# Fitting an antibody to the charged helices of FlhD

This site on FlhD, a flagellar transcriptional regulator from Ralstonia pickettii, posed a problem of mixed chemistry. An antibody had to accommodate arginines, a run of acidic residues and small nonpolar patches, spread over helices and a short loop.

Target sequence: MEATSLLSEIRSLNIAYLRLARRLLATDQALATTALGISQSMGEALLTLDEEACVRMAQTNLFLCRIHFDDRVLAALLAGPRLELLESPASAGKAAPAIA

Starting antibody Fv: VH: EVQLLESGGGLVQPGGSLRLSCAASGFTFEYYSMSWVRQAPGKGLEWVSSIYSYDDYTYYADSVKGRFTISRDNSKNTLYLQMNSLRAEDTAVYYCARRDVDGYDGYSYRGVWGQGTTVTVSS VL: QAVLTQPASLSASPGASASLTCTLRSGYSVRFAHIYWYQQKPGSPPQYLLRYSSDSIKQQGSGVPSRFSGSKDASANAGILLISGLQSEDEADYYCMINYADDQVFGGGTKLTVL

Predicted complex (target, then binder):
Amino acid sequence: MEATSLLSEIRSLNIAYLRLARRLLATDQALATTALGISQSMGEALLTLDEEACVRMAQTNLFLCRIHFDDRVLAALLAGPRLELLESPASAGKAAPAIA
Amino acid sequence: EVQLLESGGGLVQPGGSLRLSCAASGFTFEYYSMSWVRQAPGKGLEWVSSIYSYDDYTYYADSVKGRFTISRDNSKNTLYLQMNSLRAEDTAVYYCARRDVDGYDGYSYRGVWGQGTTVTVSS
Amino acid sequence: QAVLTQPASLSASPGASASLTCTLRSGYSVRFAHIYWYQQKPGSPPQYLLRYSSDSIKQQGSGVPSRFSGSKDASANAGILLISGLQSEDEADYYCMINYADDQVFGGGTKLTVL
Repeated sequence: MEATSLLSEIRSLNIAYLRLARRLLATDQALATTALGISQSMGEALLTLDEEACVRMAQTNLFLCRIHFDDRVLAALLAGPRLELLESPASAGKAAPAIA
Repeated sequence: EVQLLESGGGLVQPGGSLRLSCAASGFTFEYYSMSWVRQAPGKGLEWVSSIYSYDDYTYYADSVKGRFTISRDNSKNTLYLQMNSLRAEDTAVYYCARRDVDGYDGYSYRGVWGQGTTVTVSS
Repeated sequence: QAVLTQPASLSASPGASASLTCTLRSGYSVRFAHIYWYQQKPGSPPQYLLRYSSDSIKQQGSGVPSRFSGSKDASANAGILLISGLQSEDEADYYCMINYADDQVFGGGTKLTVL
């Protein structure tokens, strides 16, 4: 039951993602393809999918969306300027340590 | 026999409201996404709104957003269009249509349209 | 500017072929579009004819004769409805439609006259 519920949540997230992606692409295709991390051809294809096709694509066990941050960016975001200020006000430019 | 029958059209003044109904029969209504499409006199087809069977998600044409609300009652096999703040440009024959479902039943699905109901917005 | 443009009218002789175009506005691409075609006779609701996406991804409407077919002209950014072996009952209005983001967009329609 818990695995079945998680798969249902993944599918719900996927359809919400596809609906948002199509709206973003319709607003500004160049910005959206960059933000979504997809090719221009994929953006064109997504814009012309019908809703039923989007629902079918969403029925996968895989996340369609992904976290775009790499480990170095994530480590920097988690460290934040506030943490560096708390450690040493005089060394506010200190780089955040990588997450182990 | 698959049938769609629209009703609720009529004459209304600008700013008025109407509620259209579409009675469905001959198929399992709740399995199908539904749309409203309108045609102004002597003009072409214009999509108005859709409601999708997966999760009852709704879409609207920009020309009707905020004024029209699509809904359905699966227990009554009925699709609705609540039209508020009506304008002269909303004058049209309003068709309900069953969405073609690609990939479920293959070739057995047909785009099914009702005969339409006429809405006239005039002072 | 209309998203889909169709010529307002077209005439052809019985037994000939008619090629009805549905041109997408600049900024829209026909390449991956799923192009739906509808026939409407006076006083009647529209009737679904077919969907064309590619030669491998297409669907003929139930009971629609094989003389109706779809294609695309990529250089013109257009979908095409071909009607071969024209018959007098083919005289009608023809509409194309695509899905685009949140919208379903119809063309303005072509009136086909069979003379």

Residues are numbered sequentially along each chain. All structures and binding changes were computed, not measured. Each candidate was built on the best design so far, called the reference.

## CDR-L1 and the surrounding loops

The first candidate combined heavy-chain R110F with light-chain R31G and F32Y, and its predicted binding was better than the start's. In CDR-L1, G31 gave up a hydrogen bond to target S41. Y32 still lay against target S41 and E44 and kept a backbone hydrogen bond with T48, but left A45.

Heavy-chain position 110 had no lasting contact before or after, although heavy-chain R99 moved its salt bridge from target E52 to D50. No one mutation could take the credit, and all three entered the reference.

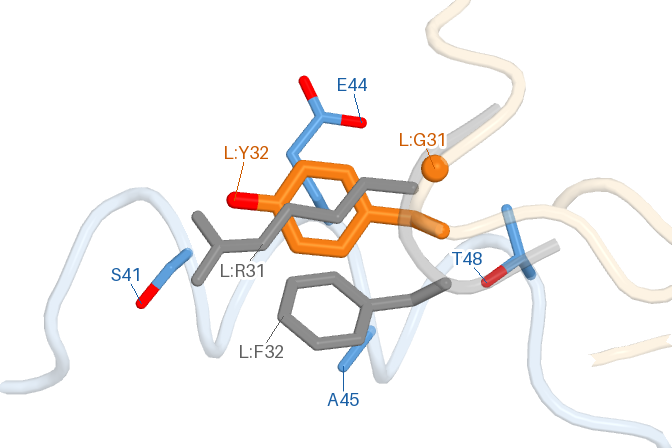
Light-chain F32Y and R31G beside target S41, E44, A45 and T48, with old side chains gray, new ones orange and target residues blue. Throughout, dashed lines are the polar contacts of just the one model drawn; the discussion ignores those that don't recur across predictions.

Heavy-chain D102S and G103Y with light-chain A33S were expected to come out behind the reference. Neither heavy-chain position engaged the target in either form, and light-chain 33 still only grazed target T48. The cost may have been indirect, since heavy-chain R99 lost its salt bridge and heavy-chain Y54 let go of target Q59.

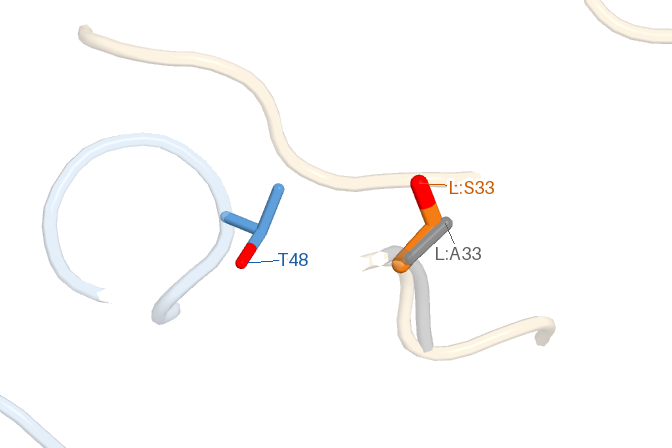
Light-chain A33S beside target T48.

Heavy-chain G106I with light-chain Y32R and D102E was predicted to lose affinity. The isoleucine settled against target A53 and R56, the arginine hydrogen-bonded to S41, and the glutamate paired with R23. These added contacts did not explain the loss.

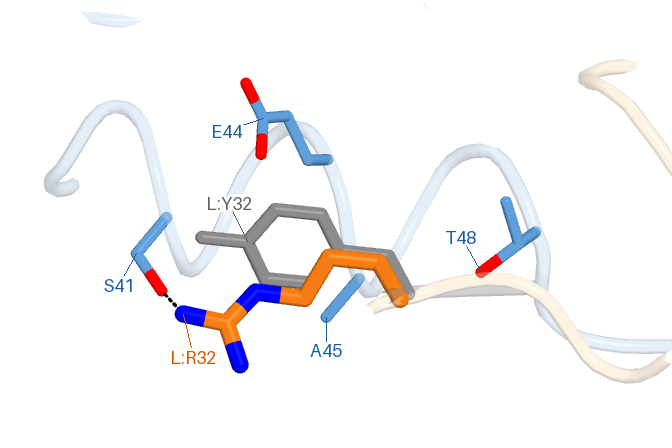
Light-chain Y32R beside target S41, E44, A45 and T48.

In the model, light-chain G31R, Y32F and S53Q appeared to boost binding. The two reversions restored the arginine's hydrogen bond to target S41 and the ring's contact with A45, while Q53 in CDR-L2, like the serine before it, made no stable contact. This became the reference, differing from the start by heavy-chain R110F and light-chain S53Q.

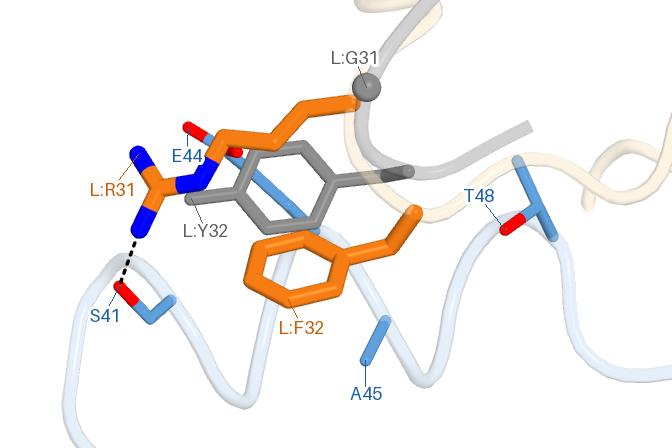
Light-chain Y32F and G31R beside target S41, E44, A45 and T48.

## CDR-H3 and target R56

Heavy-chain D105Y was judged equivalent in predicted binding and was not kept. Both residues made a backbone hydrogen bond with target R56, which suggested that the side chain mattered little.

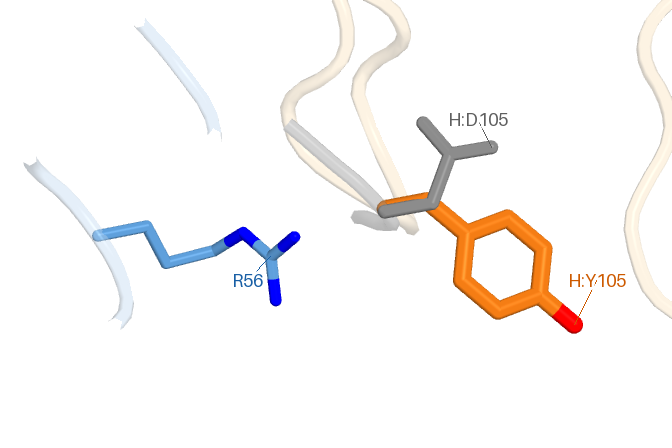
Heavy-chain D105Y beside target R56.

Heavy-chain G103D was expected to come out slightly ahead. The glycine had made no steady contact, whereas the aspartate took over the backbone hydrogen bond to target R56 from heavy-chain D105. A negative charge near that arginine may have helped, though no salt bridge appeared. The mutation joined the reference.

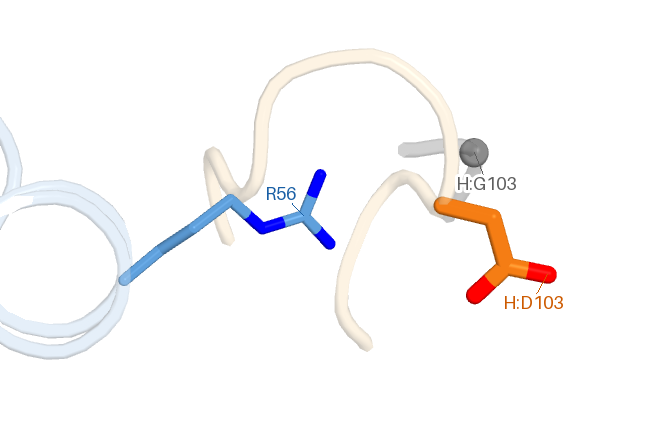
Heavy-chain G103D beside target R56.

## Along the target from S41 to D50

Heavy-chain D103G with light-chain F32N and Y100R was predicted to lose a great deal of affinity. The glycine kept the backbone bond to target R56, but the asparagine traded the phenyl ring's broad packing for a hydrogen bond to E44. In CDR-L3, the arginine abandoned target L47 for a backbone bond with R22. Losing both rings was a plausible cause.

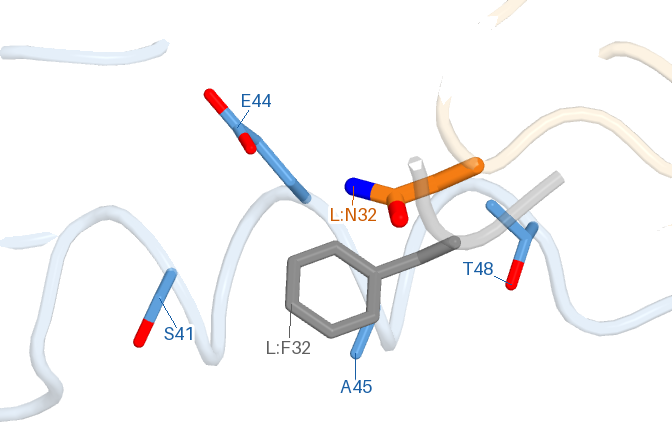
Light-chain F32N beside target S41, E44, A45 and T48.

Heavy-chain R99A and D103H with light-chain Y100M appeared to compromise modelled binding severely. The histidine preserved the bond to target R56, and the methionine still touched L47. Alanine could not replace the salt bridge to target D50, making it a suspect, though it was not tested alone.

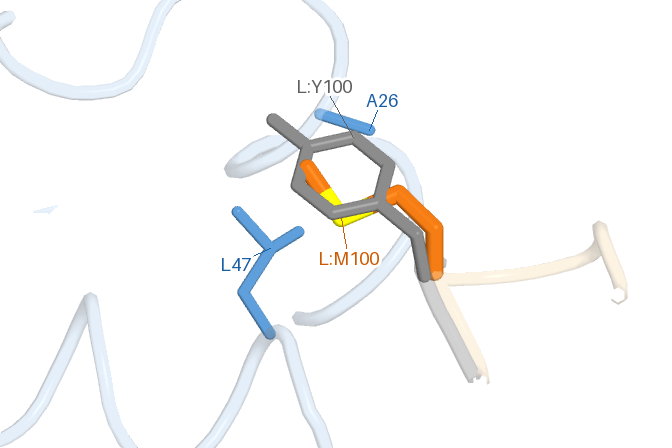
Light-chain Y100M beside target A26 and L47.

Light-chain S29V left computed binding about the same and was not adopted. Serine and valine alike only brushed target E44, as might be expected at the edge of an interface.

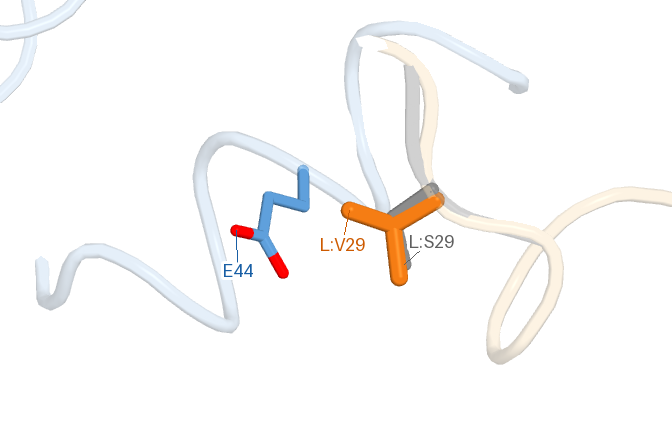
Light-chain S29V beside target E44.

Heavy-chain R99S with light-chain F32H and Q104K was expected to fall slightly behind. The salt bridge from heavy-chain 99 vanished again, but the new lysine formed its own with target D50. The histidine kept a ring against target E44 and A45 and hydrogen-bonded to S41. These substitutes may have limited the damage.

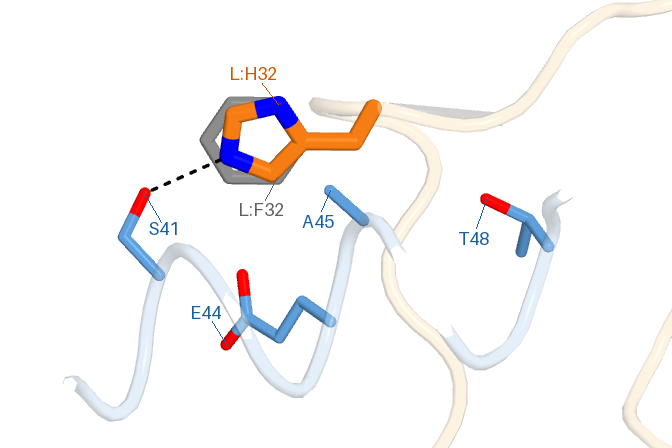
Light-chain F32H beside target S41, E44, A45 and T48.

Light-chain F32Y, A33N and A101G were predicted to lower affinity. The tyrosine and glycine retained their predecessors' contacts, and the asparagine pressed closer to target T48. Light-chain N99 lost its packing against target D50, but the contacts offered no clear cause.

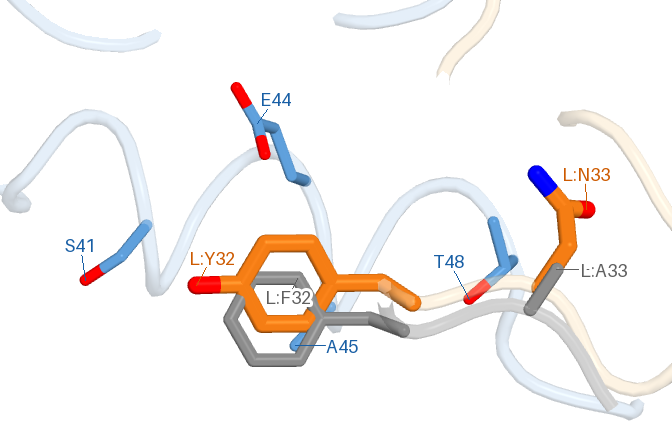
Light-chain F32Y and A33N beside target S41, E44, A45 and T48.

## CDR-H3 and CDR-L3 around target L47 and A53

Heavy-chain Y107N with light-chain A33S and Y100F appeared neutral in the model, so the reference stood. The asparagine surrendered the tyrosine's packing on target L49, D50 and A53, while the serine remained marginal at T48. Phenylalanine still covered target L47, suggesting that the hydroxyl at light-chain 100 was dispensable.

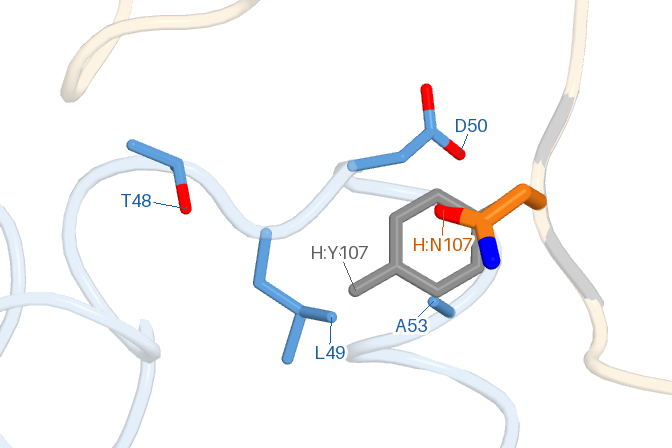
Heavy-chain Y107N beside target T48, L49, D50 and A53.

Heavy-chain G106M was judged slightly worse in predicted binding. Methionine kept the backbone-to-backbone bond with target A53 and added packing against A53 and R56, yet heavy-chain D103 and Y104 lost their backbone bonds to R56. As with the earlier isoleucine, extra bulk may have suited this loop less well than flexible glycine.

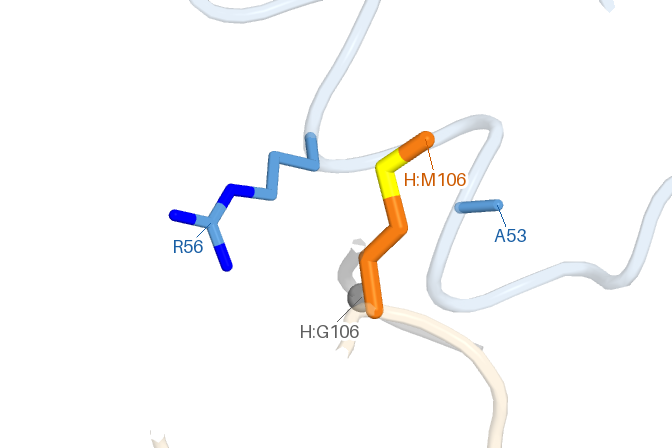
Heavy-chain G106M beside target A53 and R56.

Light-chain N99S, Y100M and D102E were expected to trail the reference. The shorter serine only skimmed target D50, where asparagine had packed, and the methionine stayed on L47. The glutamate gained a salt bridge with target R23, apparently too little to offset the other changes.

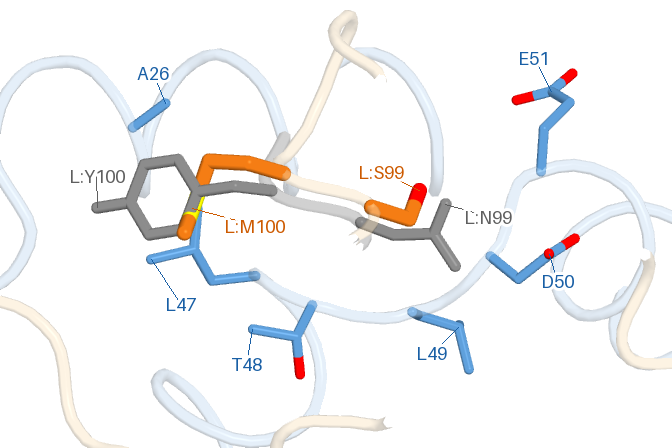
Light-chain N99S and Y100M beside target A26 and L47 through E51.

Light-chain A101G alone was predicted to preserve affinity and was not carried forward. Its hydrogen bonds with target R22 and L47 ran through the backbone and survived removal of the methyl group.

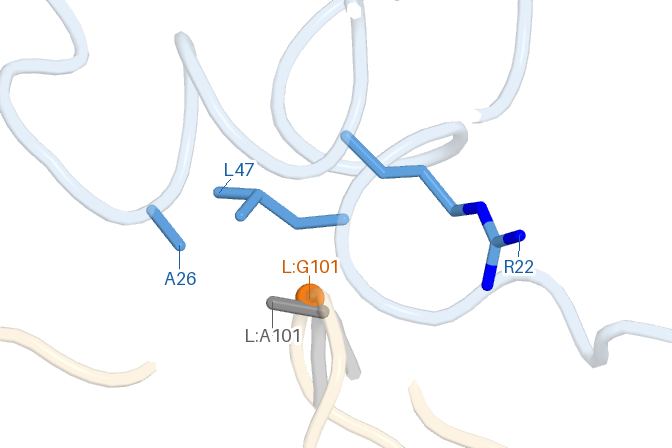
Light-chain A101G beside target R22, A26 and L47.

## Aromatic positions across both chains

Heavy-chain Y31D and Y107F with light-chain Y100H appeared neutral for modelled binding, leaving the reference unchanged. Position 31 in CDR-H1 had no stable contact either way. The phenylalanine held target L49 and A53, though not D50, and the histidine supplied another flat ring against L47.

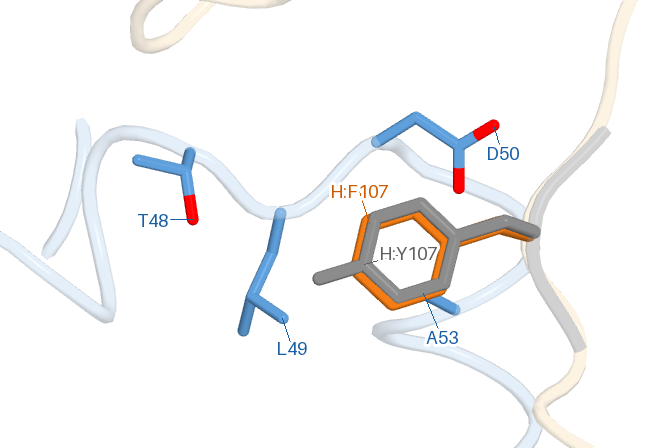
Heavy-chain Y107F beside target T48, L49, D50 and A53.

Heavy-chain Y104S with light-chain F32N and Y100R was judged far worse in computed binding. The serine lost a backbone bond to target R56. The asparagine kept the bond with target T48 but none of the ring's packing, and the arginine again left L47. As before with this light-chain pair, heavy-chain R99 also lost its salt bridge.

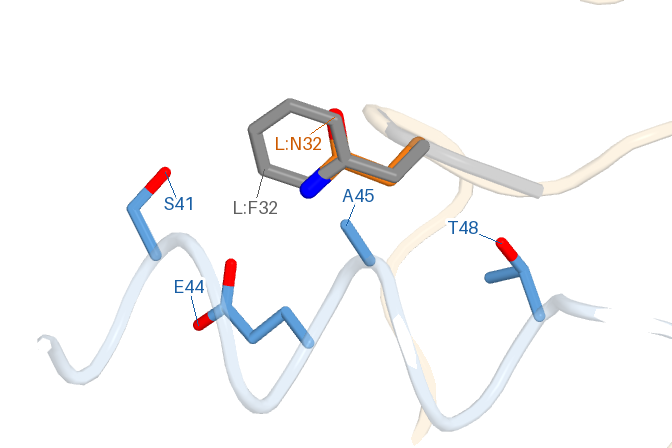
Light-chain F32N beside target S41, E44, A45 and T48.

Heavy-chain Y59W and V101W with light-chain F32L were expected to land far behind. In CDR-H2, W59 still rested on target E51 but lacked the tyrosine's hydrogen bonds to R22 and E51. Heavy-chain W101 lost the valine's contact with target E52, and the leucine retained only A45. Any of these losses could have contributed.

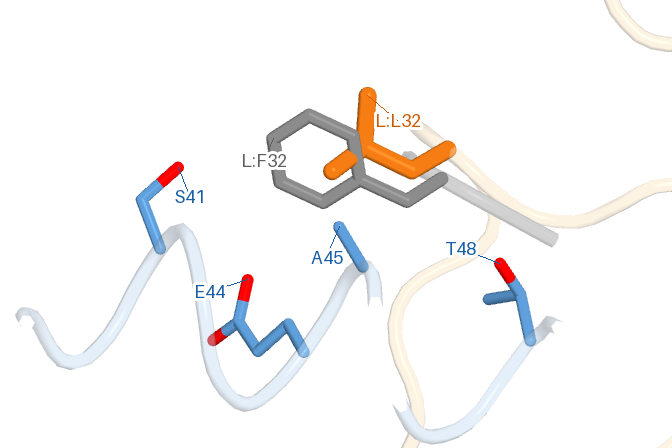
Light-chain F32L beside target S41, E44, A45 and T48.

## The whole interface

The best design was the reference carrying heavy-chain G103D and R110F with light-chain S53Q. Its predicted binding was far better than the start's, with moderate confidence in the modelled interface. Only G103D was tested alone, and direct contacts did not explain any contribution from the other two.

Final sequence: VH: EVQLLESGGGLVQPGGSLRLSCAASGFTFEYYSMSWVRQAPGKGLEWVSSIYSYDDYTYYADSVKGRFTISRDNSKNTLYLQMNSLRAEDTAVYYCARRDVDDYDGYSYFGVWGQGTTVTVSS VL: QAVLTQPASLSASPGASASLTCTLRSGYSVRFAHIYWYQQKPGSPPQYLLRYQSDSIKQQGSGVPSRFSGSKDASANAGILLISGLQSEDEADYYCMINYADDQVFGGGTKLTVL

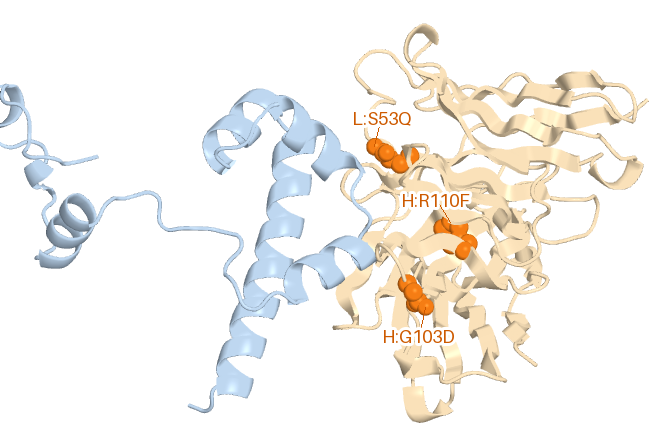
The final complex, with the target pale blue, the antibody pale orange and the side chains that differ from the start as orange spheres.

On the light chain, the predictions favored an aromatic ring at 32, preferably phenylalanine, over target S41, E44 and A45. They favored another at 100 against target L47, where tyrosine, phenylalanine and histidine all seemed acceptable. Light-chain N99 packed on target D50, and either alanine or glycine served for the backbone bonds at light-chain 101.

On the heavy chain, they favored R99 as a positive partner for target D50, Y59 for hydrogen bonds to target R22 and E51, and compact V101 against target E52. Heavy-chain D103 and G106 were modestly preferred where CDR-H3 bonded to target R56 and A53. Heavy-chain Y52, Y54, D55 and Y57 also lined the interface but were never varied.

The predictions argued against removing the light-chain rings, leaving target D50 without a positive partner, or adding bulk at heavy-chain 59, 101 and 106, though most of that evidence came from combined mutations.